Editing a minibinder against BetI

The target is the HTH-type transcriptional regulator BetI from Hyphomonadaceae.

Target sequence: MKPVAQKRRQRDQSQRQLLEATIAAIYKHGVHDATVVKIGEIAGLSTGNIHYHFGSKEEMFAAAMRLLMSGISDELVLELSKADSPLERARAVLRANLSDELFTHRNCFVWLQFWSETARSEELARLERINSQRFHRNLLDALSRLMPREHAERATQELVALVDGLWIRRAQSEGRITPEAARQIADHYLDRRLKTAPSIG

Starting binder sequence: GNPEARAAFAELSAEFERLVAGLRPEARARLEADVDEIEADFLERLANSDDDRLERAKAVDYMSTLLDFVRDDLEKQAQ

A model of the two together, with the target as the first chain:
Amino acid sequence: MKPVAQKRRQRDQSQRQLLEATIAAIYKHGVHDATVVKIGEIAGLSTGNIHYHFGSKEEMFAAAMRLLMSGISDELVLELSKADSPLERARAVLRANLSDELFTHRNCFVWLQFWSETARSEELARLERINSQRFHRNLLDALSRLMPREHAERATQELVALVDGLWIRRAQSEGRITPEAARQIADHYLDRRLKTAPSIG
Amino acid sequence: GNPEARAAFAELSAEFERLVAGLRPEARARLEADVDEIEADFLERLANSDDDRLERAKAVDYMSTLLDFVRDDLEKQAQ
């Protein structure tokens, strides 16, 4: 590892630790009660130190949301790197969003908190739109190779709504739906949709 | 490296530059901050990768992410 990459990696790990404390505070207290003081207590940092890194709580929350989006990208990229067919790619997109790593009560709860804030934070709303479009695009790209475009567009909308609903259900209770049960629901829906769609050729 | 990956990356990069040209100055400035963060994340992930298929997937994800940001910015600008 070169010295420049090591220094940057160490600095990024420190900022990541602060942002993980932000996520933990939102999970513990809810988005409205995750104050800079509470975040500092979790991170072991003073409020002055936090303000040195972020100009506002909104900036800190946006950075925390980007960290979660980066984690979603990591899981998606890993699953897609293993896929060798359009069907495998469609399953990869769904299963990445419902993986044991991502589909946790913590992540789903914090996402629900960010969803609730999109009405009053333009930056959080922007990040949510971008994340949603990425999911939609990846799924549509795969499905368009398995069924006619009109059917692929409709199935994509249906599957995106299904996955969002599963995240909401997981956010409400750890025991309400498990990652394995959620993956089975999504896989079952995809299989039925493929069975009823006209073939491309 | 891989010629096919370089061609795909070049195509995505050209599309990104074309779309950026349509942004107003204030939107471009915000996008520059996003690009810096996305690039930093990509370089960190690339430094930790030993798998060629995974590296290609990361490069495509990086450029696709940049395109997602600029496309959303353009859509909002048009409203």

Every structure and outcome here is predicted by computation, not measured.

What does Ala57Val/Lys58Trp do in the binder's third helix? It is predicted to boost binding over the starting design and becomes the reference, the design on which further edits are made. Ala57 only grazes the target's Val77 and Ser81, whereas valine rests against both. Lys58 hardly reaches Val77, while tryptophan lies across the target's Ser73, Asp74 and Val77. Better nonpolar coverage of this patch probably helps, though neither edit can take the credit alone.

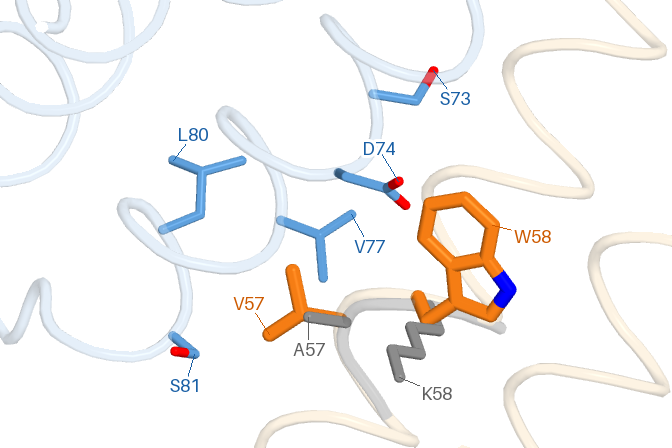
Ala57Val/Lys58Trp beside target Ser73, Asp74, Val77 and Ser81, with old side chains in gray, new ones in orange and target residues in blue. Dashes in these pictures mark polar contacts in a single prediction; the text follows the consensus of the predictions, so the two can differ.

How does Leu31Trp fare in the second helix? It ranks far lower and is dropped. Neither side chain keeps a steady contact with BetI, but the binder's Asp34 loses its salt bridge to target Arg66, and its Arg30 stops leaning on target Arg126. The bulky ring may disturb how the helix sits.

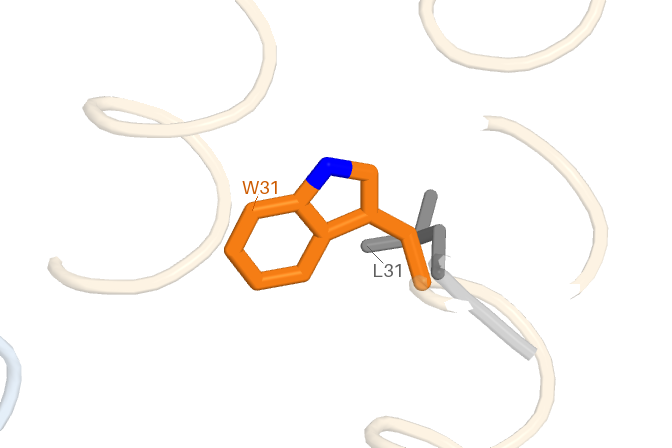
Leu31Trp, with the old binder laid onto the new pose and no target residue near enough to draw.

What about Leu54Met, in the third helix? The variant ranks about level with the reference, so leucine stays. Leucine touches the target's Val77, and the longer, more flexible methionine also reaches Leu78 and Ser81, with no evident benefit.

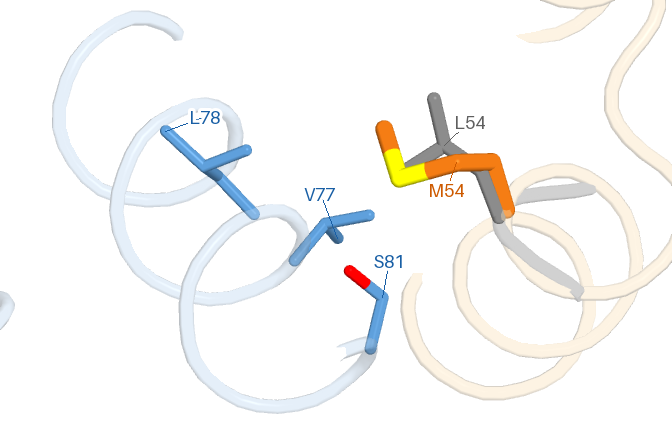
Leu54Met beside target Val77, Leu78 and Ser81.

What happens with Leu31Asn/Phe69Ala, one edit in each of these helices? The pair is predicted to stabilize the complex and is carried forward. Asn31 just brushes the target's Arg126. Phe69 lies against target Arg126, Leu127 and Ile130, of which alanine keeps only Ile130. Elsewhere, the binder's Asp34 gives up salt bridges to target Arg66 and Arg126, while its Glu37 gains bridges to target Arg8 and Arg11. The binder seems to settle differently, which may outweigh the lost packing.

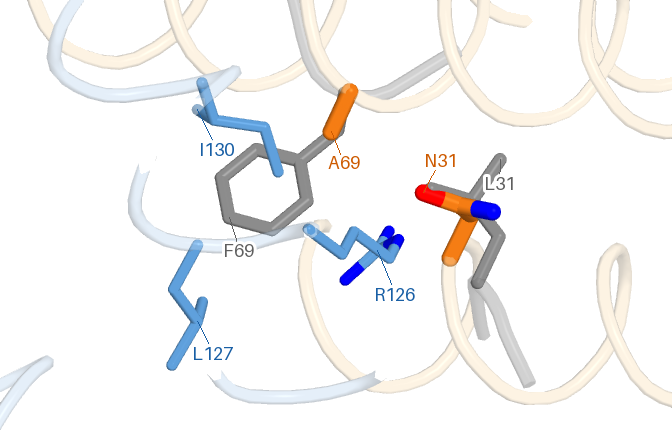
Leu31Asn/Phe69Ala with target Arg126, Leu127 and Ile130.

Where does Arg53Tyr/Leu54Met land? It ranks far lower, with no reliable placement on BetI, and is set aside. In the reference, the binder's Arg53 forms hydrogen bonds to the backbone of target Ser81 and Ala83 and a salt bridge to Asp84, where a helix gives way to a loop. Tyrosine cannot supply that charge. Since Leu54Met makes little difference in the earlier background, suspicion falls on Tyr53, though it is not tested alone.

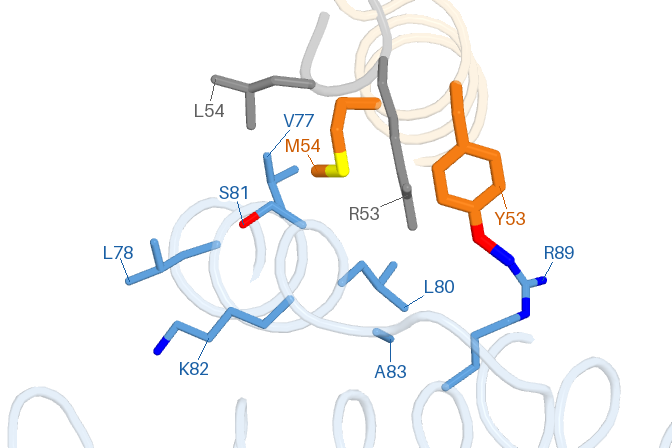
Arg53Tyr/Leu54Met near target Val77, Leu78, Ser81 and Ala83.

What is the effect of Glu37Tyr/Asp68Asn? It is predicted to diminish binding sharply, and the reference stands. Both edits remove a negative charge that pairs with target arginines: Glu37 with Arg8 and Arg11, and Asp68, in the third helix, with Arg137. Losing these attractions is a plausible cause, but the new arrangement is too uncertain to interpret.

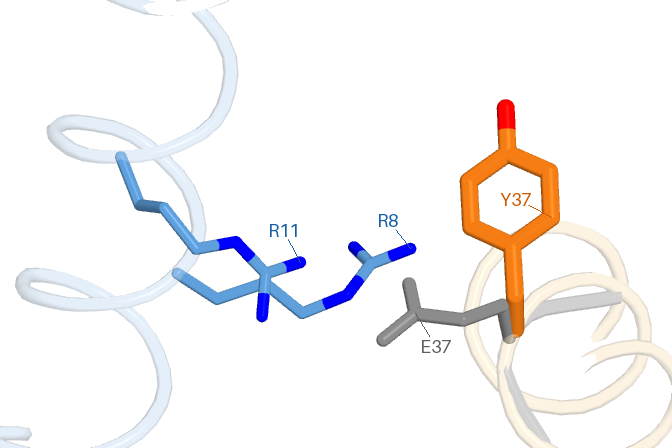
Glu37Tyr with target Arg8 and Arg11, the variant laid onto the earlier design's pose.

How does the complex respond to Asp41Trp/Ser64Tyr? The edits are predicted to destabilize it greatly and are not kept. In the second helix, Asp41 forms a salt bridge with target Arg8, while Ser64 in the third only skims target Arg137. The large rings may crowd the interface as well as cost a charge pair, although no dependable pose emerges to show it.

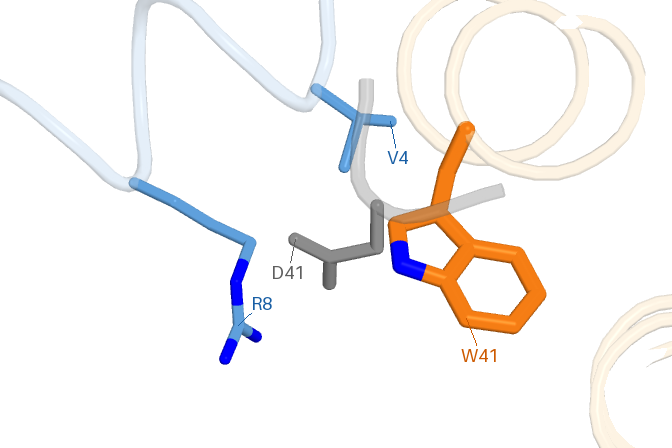
Asp41Trp beside target Val4 and Arg8.

Does Arg53Lys change the ranking? Hardly at all, and arginine is retained. Lysine makes the same hydrogen bonds to the backbone of target Ser81 and Ala83, keeps the salt bridge to Asp84, and also rests on Ser81. This suggests that either long, positive side chain suits the site.

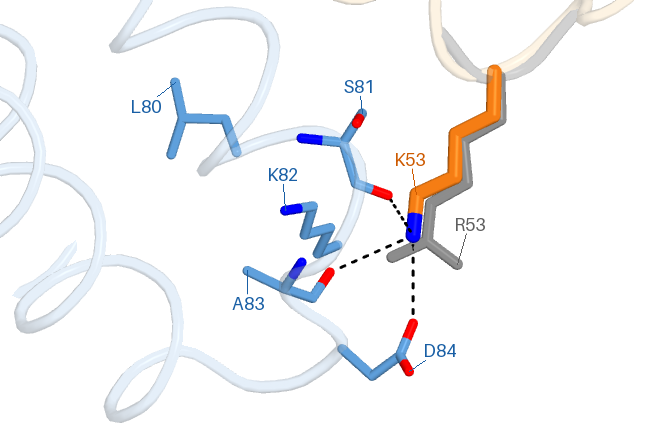
Arg53Lys with target Ser81, Ala83 and Asp84.

What comes of Glu37Arg/Ala40Ser in the second helix? The variant ranks much lower and is discarded. Glutamate's bridges to target Arg8 and Arg11 disappear, and the new arginine sits near target Arg66, positive beside positive. Serine loses alanine's faint contact with Arg8. Charge reversal is the likelier culprit, and new polar contacts elsewhere apparently cannot compensate.

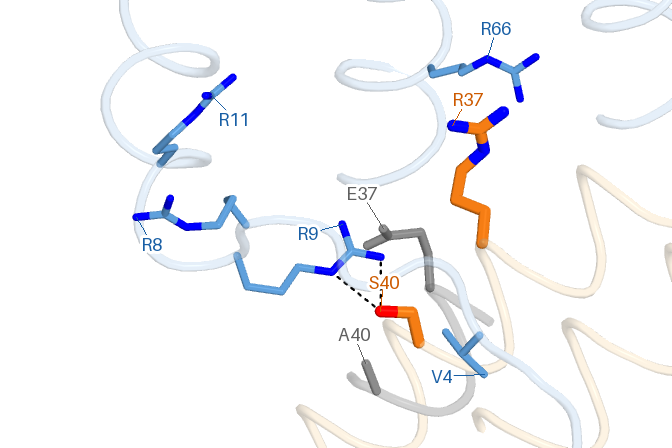
Glu37Arg/Ala40Ser among target Arg8, Arg9, Arg11 and Arg66.

And Asp61Gln, in the middle of the third helix? It is predicted to boost binding and joins the reference. Aspartate forms a hydrogen bond to target Ser73 and touches Val77. Glutamine keeps the Val77 contact, extends to target Leu80 and bonds to Asn138 instead. A longer, uncharged side chain probably fits this partly nonpolar surface better while still finding a polar partner.

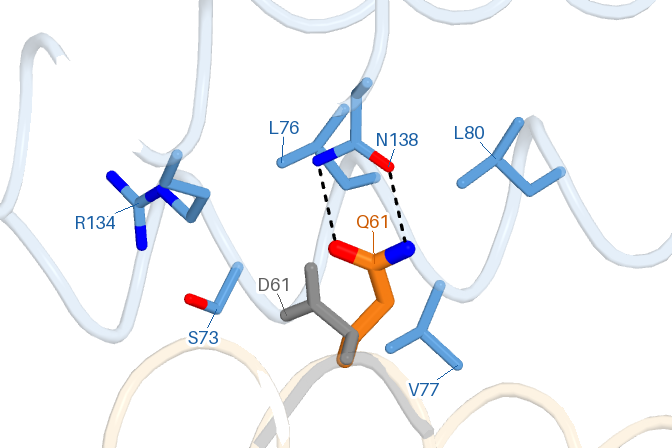
Asp61Gln with target Ser73, Val77, Leu80 and Asn138.

What does Lys76Gly do near the binder's C-terminus? Predicted binding is essentially unchanged, so lysine remains. Lys76 lies near the similarly charged target Arg129, while glycine makes no lasting contact. Any repulsion may be weak, or its relief may be offset by glycine's poor fit in a helix.

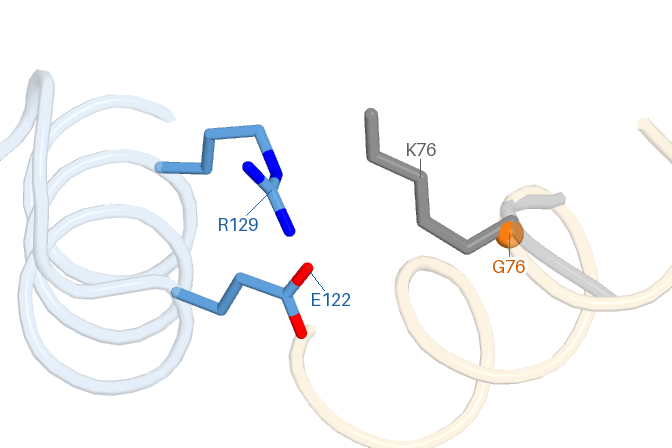
Lys76Gly near target Glu122 and Arg129.

How does Glu37Trp/Ala40Leu compare with the reference? It is predicted to diminish binding substantially and is left behind. Glu37 pairs with target Arg8 and Arg11, whereas tryptophan lies against Arg66. Ala40 nestles against Arg8, but leucine only grazes it and target Asp12. The binder's Asp41 and Glu44 also lose their bridges to Arg8, so the pair appears to dismantle a whole network of charges.

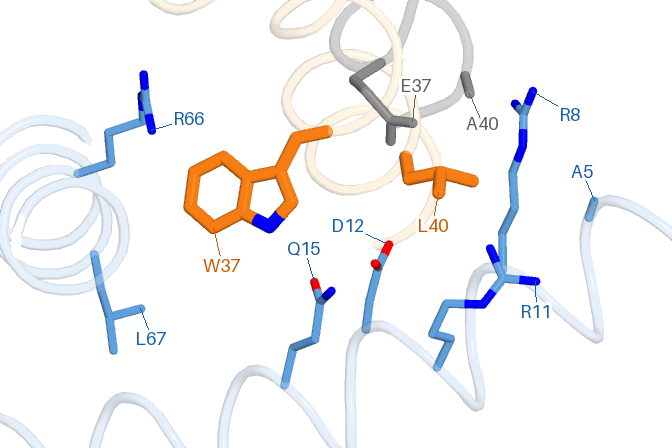
Glu37Trp/Ala40Leu with target Arg8, Arg11, Asp12 and Arg66.

Where does Asn31Asp/Val57Thr rank? About even with the reference, which is kept. Aspartate turns a glancing contact with target Arg126 into a salt bridge. Threonine, branched like valine, still rests on target Val77 and Ser81 and adds Leu80. The contacts do not explain why these additions bring no gain.

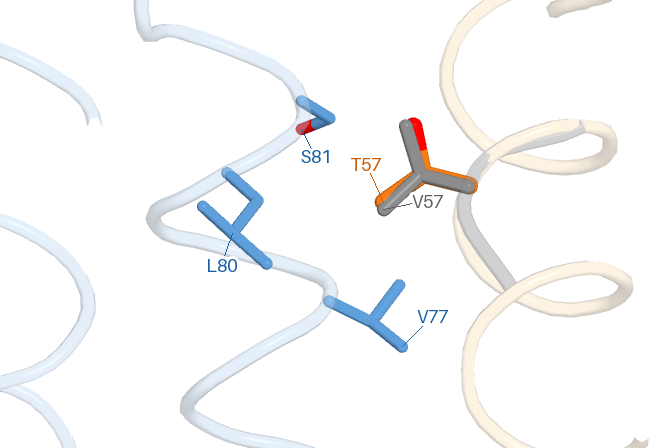
Val57Thr beside target Val77, Leu80 and Ser81.

What follows from Arg30His/Asn31Gly in the second helix? The pair is predicted to destabilize the complex severely and is rejected. The binder's Arg30 forms a salt bridge with target Glu123 and lies against Arg126 despite their shared charge, while Asn31 scarcely meets Arg126. Shorter, mostly neutral histidine is unlikely to keep the bridge, and glycine may loosen the helix. Without a trustworthy pose, both remain inferences.

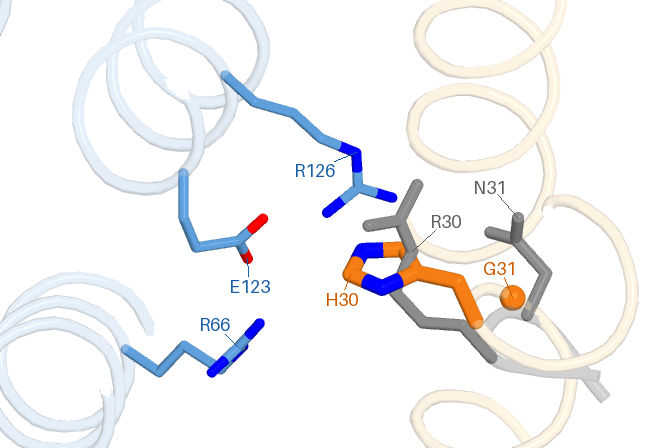
Arg30His/Asn31Gly with target Arg66, Glu123 and Arg126, the variant laid onto the earlier design's pose.

How does Glu37Trp/Ala69Gly turn out? It ranks far lower, leaving the reference in place. The edits remove the carboxylate that pairs with target Arg8 and Arg11 and the methyl group that touches target Ile130. The variant cannot be placed with confidence. Its result fits the other replacements of Glu37, although glycine in the third helix could contribute too.

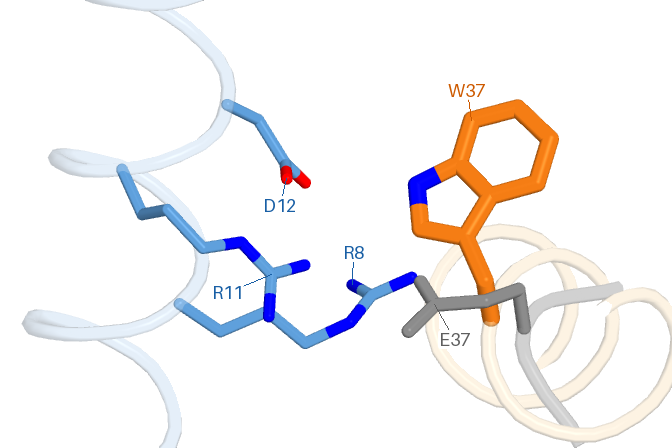
Glu37Trp with target Arg8, Arg11 and Asp12, the variant laid onto the earlier design's pose.

The best design overall carries Leu31Asn/Ala57Val/Lys58Trp/Asp61Gln/Phe69Ala. It ranks far higher than the start, and its interface is predicted with confidence.

Final binder sequence: GNPEARAAFAELSAEFERLVAGLRPEARARNEADVDEIEADFLERLANSDDDRLERVWAVQYMSTLLDAVRDDLEKQAQ

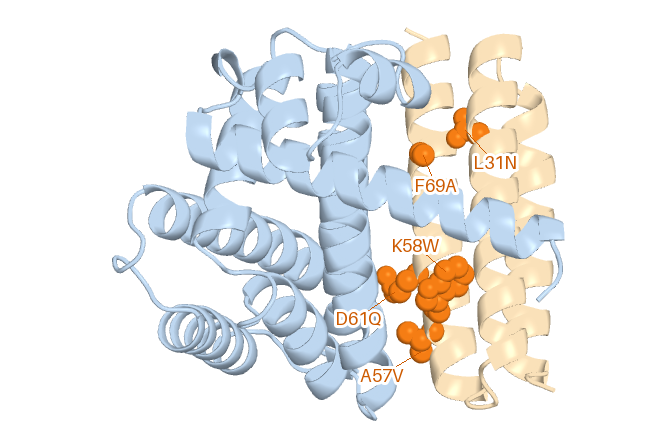
The final complex, with BetI in pale blue, the binder in pale orange and side chains that differ from the start as orange spheres.

The predictions favor a binder that meets BetI's arginines with acidic side chains. On the second helix, Glu37, Asp41 and Glu44 gather around target Arg8, with further bridges to Arg9 and Arg11 and a small Ala40 tucked alongside. Every variant that replaces Glu37 ranks far lower, though each carries another edit. On the third helix, Asp68, Asp72 and Asp73 pair with target Arg137, Arg129 and Arg126. Positive charge has its place too: the binder's Arg30 meets target Glu123, and arginine or lysine at position 53 meets target Asp84 and the nearby backbone.

Around target Val77, the predictions favor close packing from the binder's Val57 and Trp58, together with a neutral Gln61 that reaches target Asn138. A small alanine at binder position 69 is favored in combination with Asn31. They argue against tryptophan at position 31, against trading salt-bridging residues for aromatic or oppositely charged ones, and against assuming that extra contacts alone make a better design.